# Changing a nanobody against a Limosilactobacillus XRE family regulator

The target was an XRE family transcriptional regulator from Limosilactobacillus: MSELSYKERLKVQLMRNRELGLEPSSQKAIAEKFGLSRVYVGTVIENHQHGPKADEWRKKFAAYAGMEEG

The starting nanobody, numbered sequentially along its chain, was: QVQLQESGGGLVQAGGSLRLSCAASGNISSNNRMGWYRQAPGKEREFVASITSAGYTHYADSVKGRFTISRDNAKNTVYLQMNSLKPEDTAVYYCAVFQLPKDDPLRQDTYWGQGTQVTVSS

The predicted pose of the binder on its target:
């Protein structure tokens, strides 16, 4: 069973959001919503940050974007 | 399939309020986004407001501070409280549901209601 990675699913959702006039439509918008640096958000999305806090952020980013959580 | 039923539209004087409701039934996924769009005669449909299943909201600039979107996840129902209405809010308001099939992460299913007319007289 092949399945897109978290990063790929989030990128697709941000693109769909842009097409529908919805937010967030970029990783920058995610960073702004949660008061995080764009670099940190990028590393969390790339799964370069580990542990319960990073796992919690990935869930919040997905929920904010309107995406099914992994 | 998902069926959407809007209600609450009507005629109201400028400065007045209306509350729209949209009940979704059928094969509803637990992870969905619901929203409202509107279309005035001779114009393109425009975004009004949306809310995720987790409760995150987003509003068009033209309605911020006047409209409030909310949802009842147990009833799969979205509401739009419209206050301080202006004649330029006159439009057909459409409920929308966006949901992702579990077995196809590249597809988003989009469902639209039939629309409910909101008319704001000066």
């Amino acid at each position: 069973m092949s399945e897109l990675s978290y990063k790929e699913r989030l990128k697709v959702q941000l693109m769909r959001n842009r097409e529908l006039g919805l937010e967030p439509s970029s990783q920058k918008a995610i960073a702004e919503k949660f008061g995080l640096s764009r670099v940190y958000v990028g590393t969390v999305i790339e799964n370069h940050q580990h542990g319960p806090k990073a796992d919690e952020w990935r869930k919040k980013f997905a929920a904010y974007a309107g995406m099914e959580e992994g | 399939q998902v069926q959407l039923q809007e209600s609450g539209g009507g005629l109201v004087q400028a400065g007045g309020s209306l509350r729209l409701s949209c009940a979704a039934s059928g094969n509803i996924s637990s992870n969905n986004r619901m929203g409202w769009y509107r279309q005035a005669p001779g114009k393109e449909r425009e975004f009004v407001a949306s809310i995720t299943s987790a409760g995150y909201t987003h509003y068009a600039d033209s309605v911020k501070g006047r409209f409030t979107i909310s949802r009842d996840n147990a009833k799969n129902t979205v509401y739009l409280q419209m206050n301080s209405l202006k004649p330029e809010d006159t439009a057909v308001y459409y409920c929308a549901v966006f949901q992702l099939p579990k077995d196809d992460p590249l597809r988003q299913d989009t469902y639209w209601g039939q629309g409910t007319q909101v008319t704001v007289s000066s």

Every structure and outcome here was computed, and none was measured in a laboratory.

1. The first mutant combined N31Q and R33K in CDR1 with L106K in CDR3. The binder's Asn31 had rested on target Glu68, and Leu106 on Leu4 and Val12, with its backbone hydrogen-bonded to Arg16. Arg33 had lain against target Leu22 and bonded to the backbone of Glu23, Tyr64 and Ala65. With these changes, the binder was predicted to fall far behind the incumbent, the best design so far. No reliable pose emerged. Lysine may have lacked arginine's hydrogen-bonding reach at 33, or been unwelcome among hydrocarbon side chains at 106.

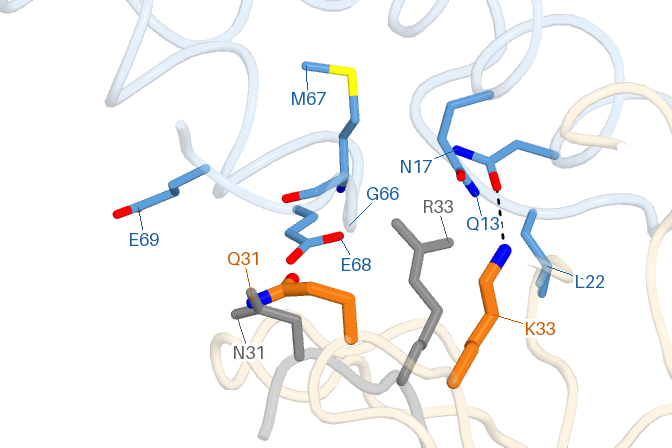
R33K and N31Q near target Leu22 and Glu68, with old side chains gray, new ones orange and target residues blue. These views use one predicted model apiece and draw its polar contacts as dashes; the description keeps to bonds found in a majority of the models.

2. Next came M34D, P105F and R107L. The binder's Met34 had made no lasting contact, Pro105 had touched target Arg9, and Arg107 had grazed Arg16. Of the two designs, the better predicted binder was the mutant, which became the incumbent. Phe105 spread across target Arg9, Val12, Arg16 and Met67 and took over Leu106's backbone bond to Arg16, while Asn31 let go of Glu68. Asp34 and Leu107 added no contacts, so the ring's broad nonpolar surface was the likeliest contributor, though it was not tested alone.

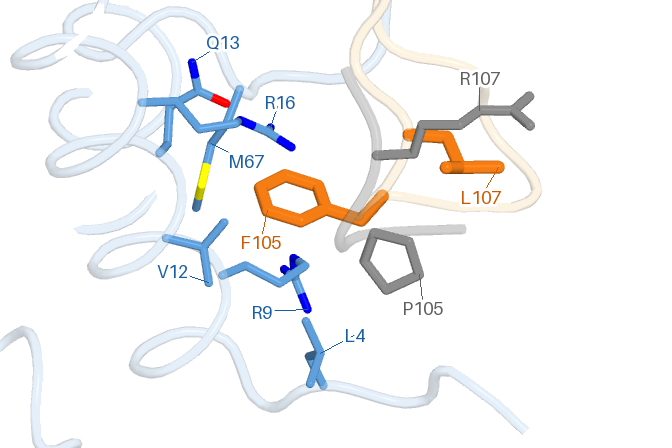
P105F and R107L beside target Arg9, Val12, Arg16 and Met67.

3. This mutant carried R33F, T52V and F105Y. The binder's Arg33 had been bonding to target backbone, Thr52 in CDR2 had brushed Ala63, Tyr64 and Gly66, and Phe105 had filled the patch around Val12. The modelled interface was plausibly far less stable, and no pose could be trusted. Phenylalanine could not supply arginine's hydrogen bonds, and tyrosine brought a hydroxyl to a greasy site. Either might have mattered.

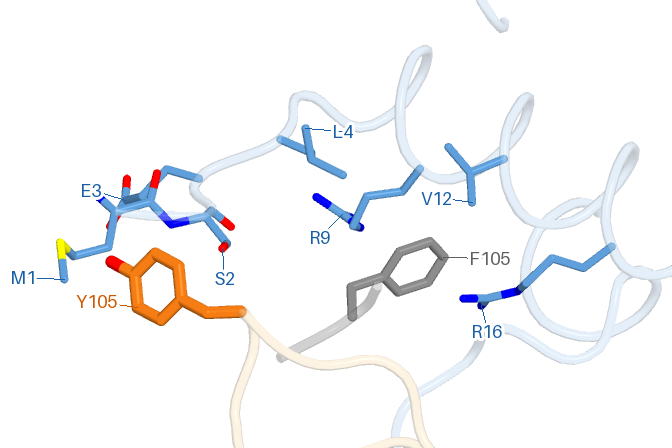
F105Y, laid onto the earlier pose, near target Leu4, Arg9, Val12 and Arg16.

4. N32G, R33H and L106Y altered binder residues that had held, respectively, the target's Glu68 backbone, Leu22 and nearby backbone, and Leu4 and Val12. The predicted effect on binding was negative. Gly32 made a backbone bond to target Gly66 instead, His33 kept Leu22 but no hydrogen bonds, and Tyr106 left Leu4 and Val12, bonding to Arg16 through its backbone. The binder's Gln108 also lost its bond to Gln13. The new bonds apparently did not repay these losses.

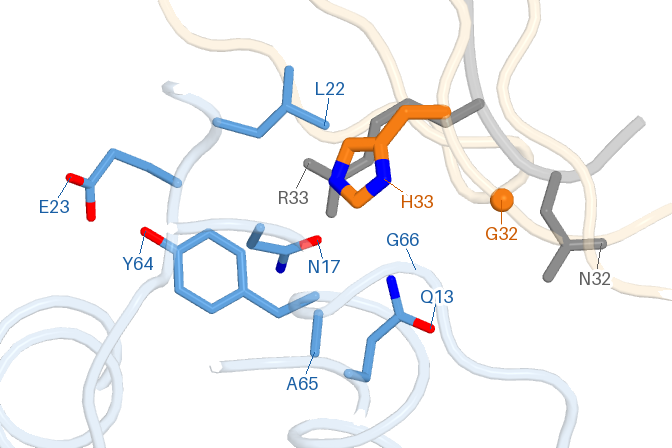
R33H and N32G near target Leu22, Glu23, Ala65 and Gly66.

5. H58F stood alone, at a CDR2 position where histidine had touched target Glu23. As long as it was included, the binder was expected to outbind the incumbent, and it was carried forward. Phe58 kept Glu23 and reached Pro24 and Tyr64, although framework Phe47 lost touch with target Gly21. A less polar ring probably suited the neighbouring proline and tyrosine rings better.

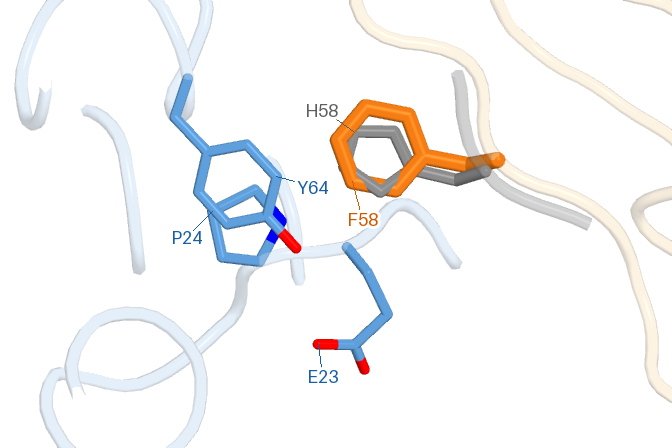
H58F beside target Glu23, Pro24 and Tyr64.

6. Q108Y replaced a CDR3 glutamine that had leaned on target Arg16. Between the two, the incumbent was by far the better predicted binder. Tyr108 itself looked comfortable, hydrogen-bonding to Gln13 and lying against Arg16 and Leu20, and the binder's Asn31 and Thr52 gained contacts. But Phe105 shifted toward Leu4 and lost its packing against Val12, Arg16 and Met67. In this loop, the gain at one position seemed to cost more at another.

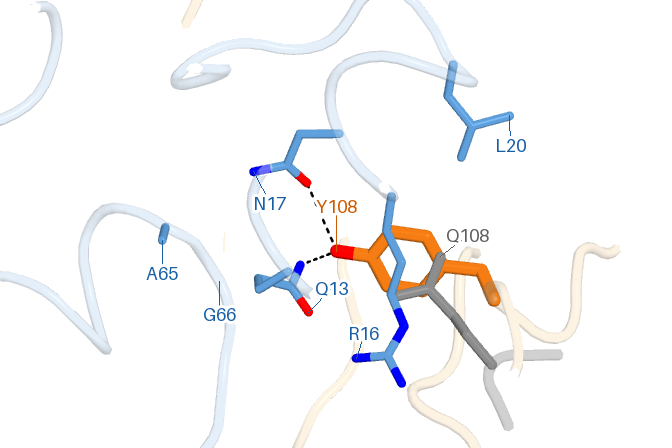
Q108Y beside target Gln13, Arg16 and Leu20.

7. D104N removed the charge from a CDR3 aspartate that had no persistent contact with the target. The modelled interface was plausibly as stable as before, and the incumbent stayed. Asn104 also stood clear of the target, so this charge probably mattered little.

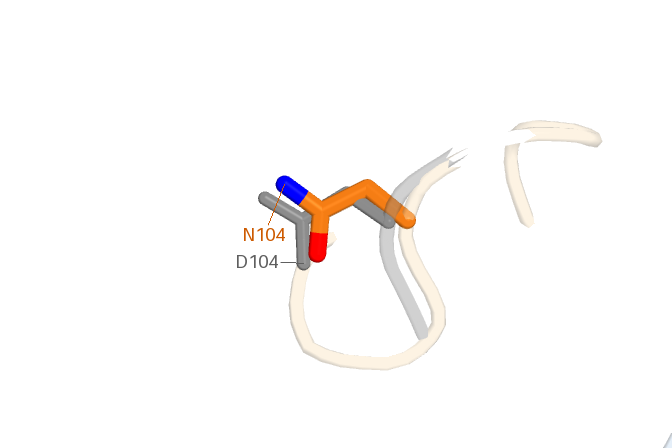
D104N, with no target residue close enough to draw.

8. S53F, F105Y and Q108T came together. The binder's Ser53 had skimmed target Glu69, Phe105 had covered Arg9, Val12, Arg16 and Met67, and Gln108 had rested on Arg16. The computed effect on binding was strongly negative. Phe53 found no partner, Thr108 hardly reached Arg16, and Tyr105 lay against only Leu4, though it kept the backbone bond. The binder's Leu100 lost Met67, and Leu106 lost Leu4, suggesting that CDR3 had loosened as a whole.

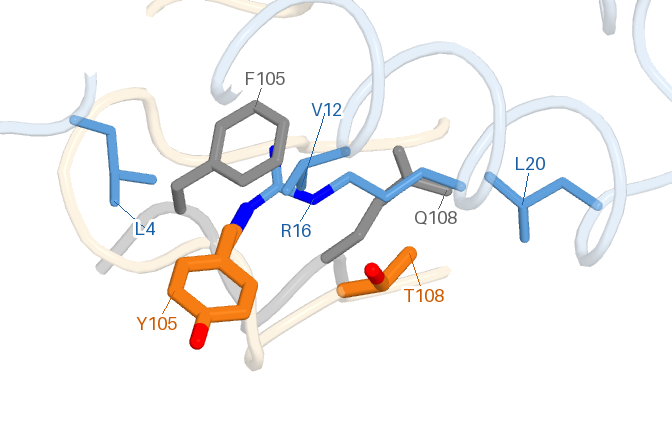
F105Y and Q108T near target Leu4, Val12 and Arg16, with the old binder laid onto the new pose.

9. The next changes were S53R, Y56F and F105E. The binder's Ser53 had been marginal, Tyr56 had lain against target Lys33, Ala63 and Tyr64, and Phe105 had occupied the Val12 patch. So changed, the binder was predicted to underperform the incumbent. Arg53 only grazed Glu68, Phe56 kept tyrosine's partners, and Asn32 gained a bond to the Gly66 backbone. Glu105 made no lasting contact despite the nearby target arginines, suggesting that this patch favored nonpolar surface over an opposite charge.

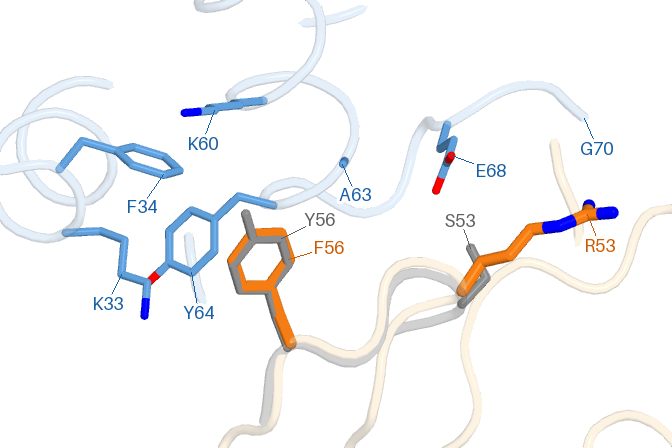
Y56F and S53R near target Lys33, Ala63, Tyr64 and Glu68.

10. N31H, S50G and Y56V changed two binder residues that had just brushed target Glu69 and Leu22, along with the ring lying against Ala63 and Tyr64. Of the two designs, the incumbent was the much stronger predicted binder. The mutant had no dependable pose. Valine may have been too short to replace the ring at 56, although the other changes could have contributed.

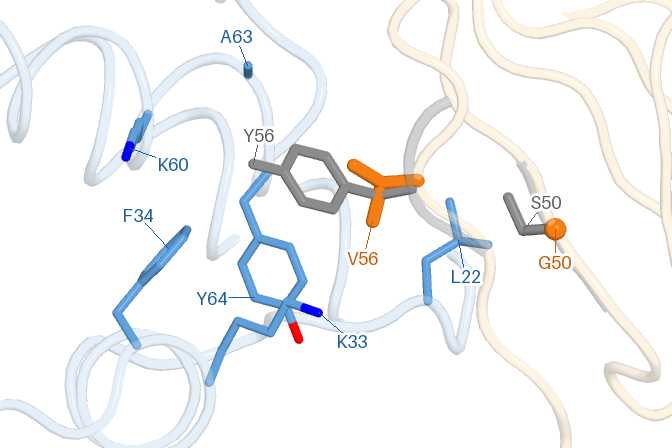
Y56V and S50G, laid onto the earlier pose, near target Leu22, Lys33, Ala63 and Tyr64.

11. This mutant joined R33V, T52S and L106I. The binder's Arg33 had held target Leu22 and the Glu23 backbone, Thr52 had made only glancing contacts, and Leu106 had touched Leu4 and Val12. The computed interface was plausibly much less stable, with no convincing pose. The changes at 52 and 106 were chemically mild, so suspicion fell on Val33, whose side chain could not hydrogen-bond.

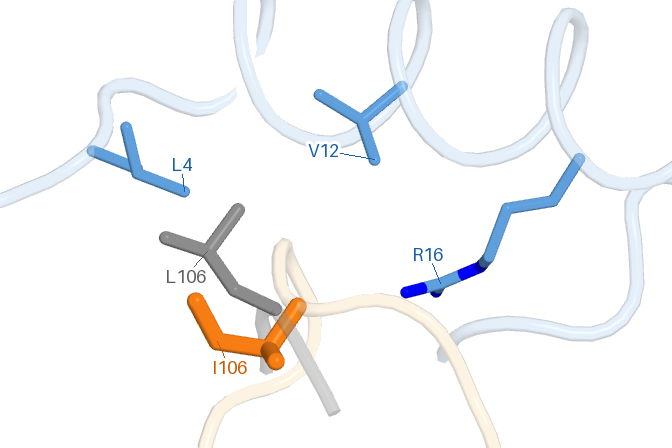
L106I, laid onto the earlier pose, near target Leu4, Val12 and Arg16.

12. S30V and N31S changed CDR1 residues at the fringe of target Glu69, while F98V replaced a CDR3 ring spanning Leu20 and Leu22. The expected effect on binding was negative. Val30 and Ser31 stood clear of the target, and Val98 kept only Leu20, though Phe105 gained Leu4. Valine was probably too small to bridge both leucines.

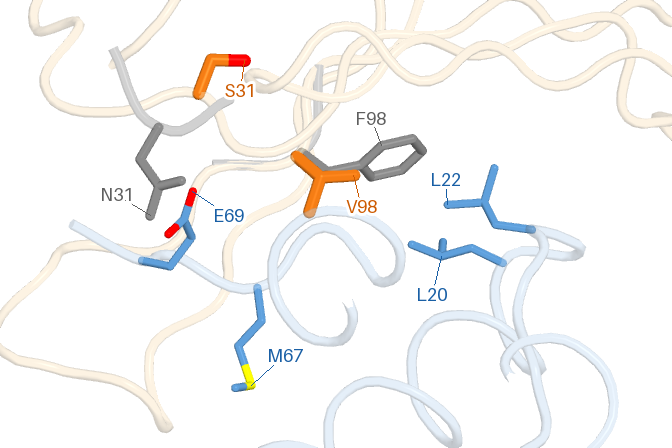
F98V and N31S near target Leu20, Leu22 and Glu69.

13. D34M, F58H and F105P restored three starting residues. The binder's Asp34 had had no steady partner, while Phe58 and Phe105 had covered the target's Pro24 and Val12 patches. With these reversions, the binder was predicted to trail the incumbent badly. Met34 stayed out of contact, His58 touched only Glu23, and Pro105 only Arg9. Contacts regained by Arg33, Tyr56 and Leu106 did not compensate. This supported the value of the two rings and suggested that the remaining R107L was not enough by itself.

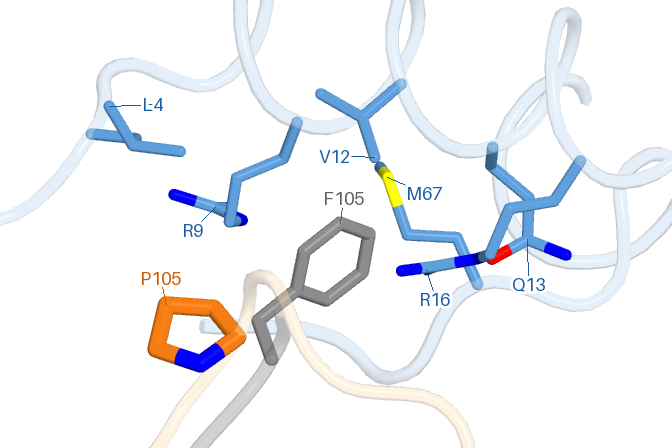
F105P beside target Arg9, Val12, Arg16 and Met67.

14. N31Y, A54F and F105Y followed. The binder's Asn31 and Ala54 had lightly touched target Glu69 and Ala63, while Phe105 had reached from Arg9 to Met67. The better predicted binder, by a wide margin, was the incumbent. Tyr31 settled on Glu68 and Phe54 on Ala63, but Tyr105 held only Leu4 and Val12, and Leu106 lost Leu4. Every mutant with Tyr105 had fared badly, hinting that the hydroxyl fitted poorly, although it was never tested alone.

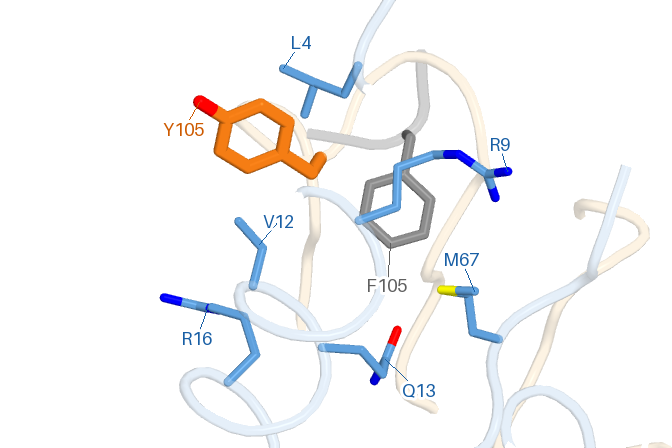
F105Y near target Leu4, Arg9, Val12 and Met67.

15. R33K, Y56F and L107M were all conservative changes. The binder's Arg33 had held target Leu22 and the Glu23 backbone, Tyr56 had rested on Lys33, Ala63 and Tyr64, and Leu107 had grazed Arg16. The modelled interface was plausibly far less stable. Phe56 kept its partners and Met107 had none, but the binder's new lysine turned to target Asn17 and Gly66. Thr52 gained Gly66, and Leu100 lost Met67. The loss of arginine's hold seemed the likeliest cause.

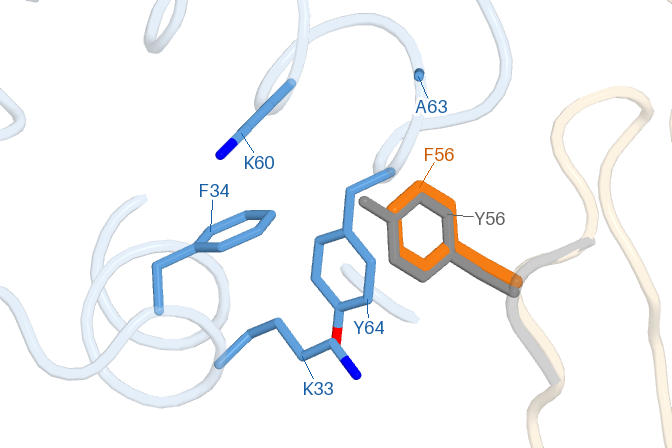
Y56F beside target Lys33, Ala63 and Tyr64.

16. S30A and N31D altered binder residues skirting target Glu69, and L100D replaced the leucine against Met67. The predicted effect on binding was sharply negative. Ala30 made no contact, and Asp31 sat against the like-charged Glu68. Asp100 traded Met67 for a salt bridge with Arg16, while the binder's Arg33 gained a bond to Asn17 and Thr52 reached Gly66. Repulsion and lost hydrophobic contact probably outweighed the salt bridge.

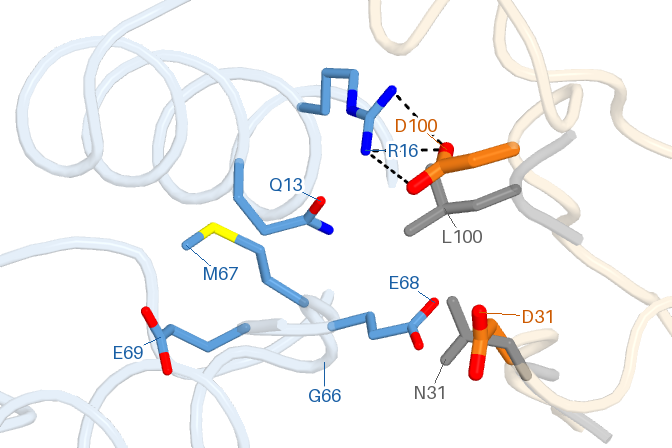
L100D and N31D near target Arg16, Met67 and Glu68.

17. L100I, Q108Y and D109Y all lay in CDR3. Leu100 had touched target Met67, Gln108 had leaned on Arg16, and Asp109 had had no steady partner. With this set included, the binder was expected to outbind the incumbent, and it took its place. Ile100 kept Met67, Tyr109 stayed off the target, and Tyr108 bonded to Gln13 while lying along Gln13, Arg16 and Leu20. Phe105 gained Leu4 and stopped packing against Arg16 but, unlike with Q108Y alone, retained Val12 and Met67. The companion changes may have let the loop accommodate both rings, though the contacts did not show how.

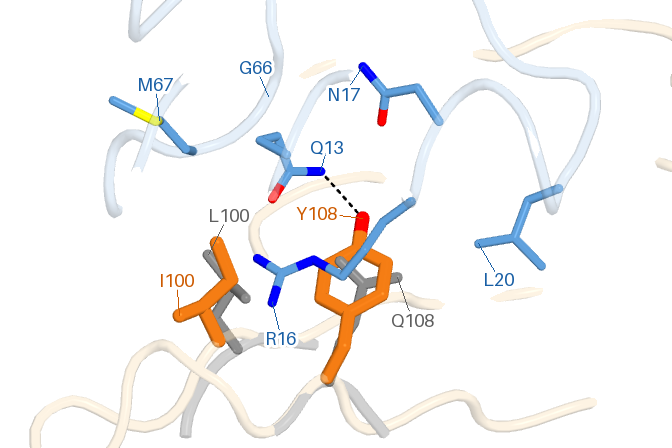
Q108Y and L100I near target Gln13, Arg16, Leu20 and Met67.

That mutant was the best overall, carrying M34D, H58F, L100I, P105F, R107L, Q108Y and D109Y. It had a confidently modelled interface and was predicted to bind far better than the start: QVQLQESGGGLVQAGGSLRLSCAASGNISSNNRDGWYRQAPGKEREFVASITSAGYTFYADSVKGRFTISRDNAKNTVYLQMNSLKPEDTAVYYCAVFQIPKDDFLLYYTYWGQGTQVTVSS

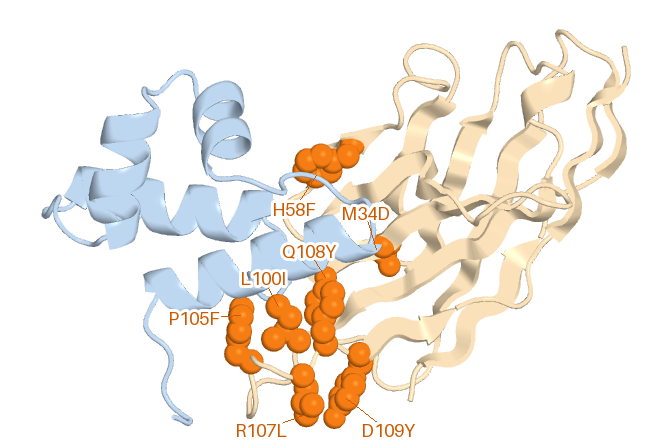
The final complex, with the target pale blue, the binder pale orange and side chains that differ from the start as orange spheres.

What the predictions favored against this target was broad nonpolar contact supported by hydrogen bonds to its backbone. In CDR3, that meant phenylalanine at 105 over target Leu4, Arg9, Val12 and Met67, with leucine at 106 beside it. It also meant an aliphatic residue at 100 against Met67 and a ring at 98 across Leu20 and Leu22. Tyrosine at 108, along Gln13 and Arg16, was favored only together with the changes at 100 and 109.

Elsewhere, the models favored aromatic rings at binder positions 56 and 58, around target Tyr64, and arginine at 33, against Leu22 and the Glu23 backbone. The framework helped through Tyr37, bonded to the Leu20 backbone, and Phe47, resting on Leu22. At the target's acidic tail, Asn32 and Ser53 bonded to the Glu68 backbone, and Lys102 formed a salt bridge with Glu69.

The predictions argued against replacing the binder's Arg33, shrinking the rings at 56 or 98, putting tyrosine or glutamate at 105, and placing aspartate at 31 or 100, although these lessons came from combined changes. They also warned against adding a contact at the expense of Phe105's hold on Val12 and Met67.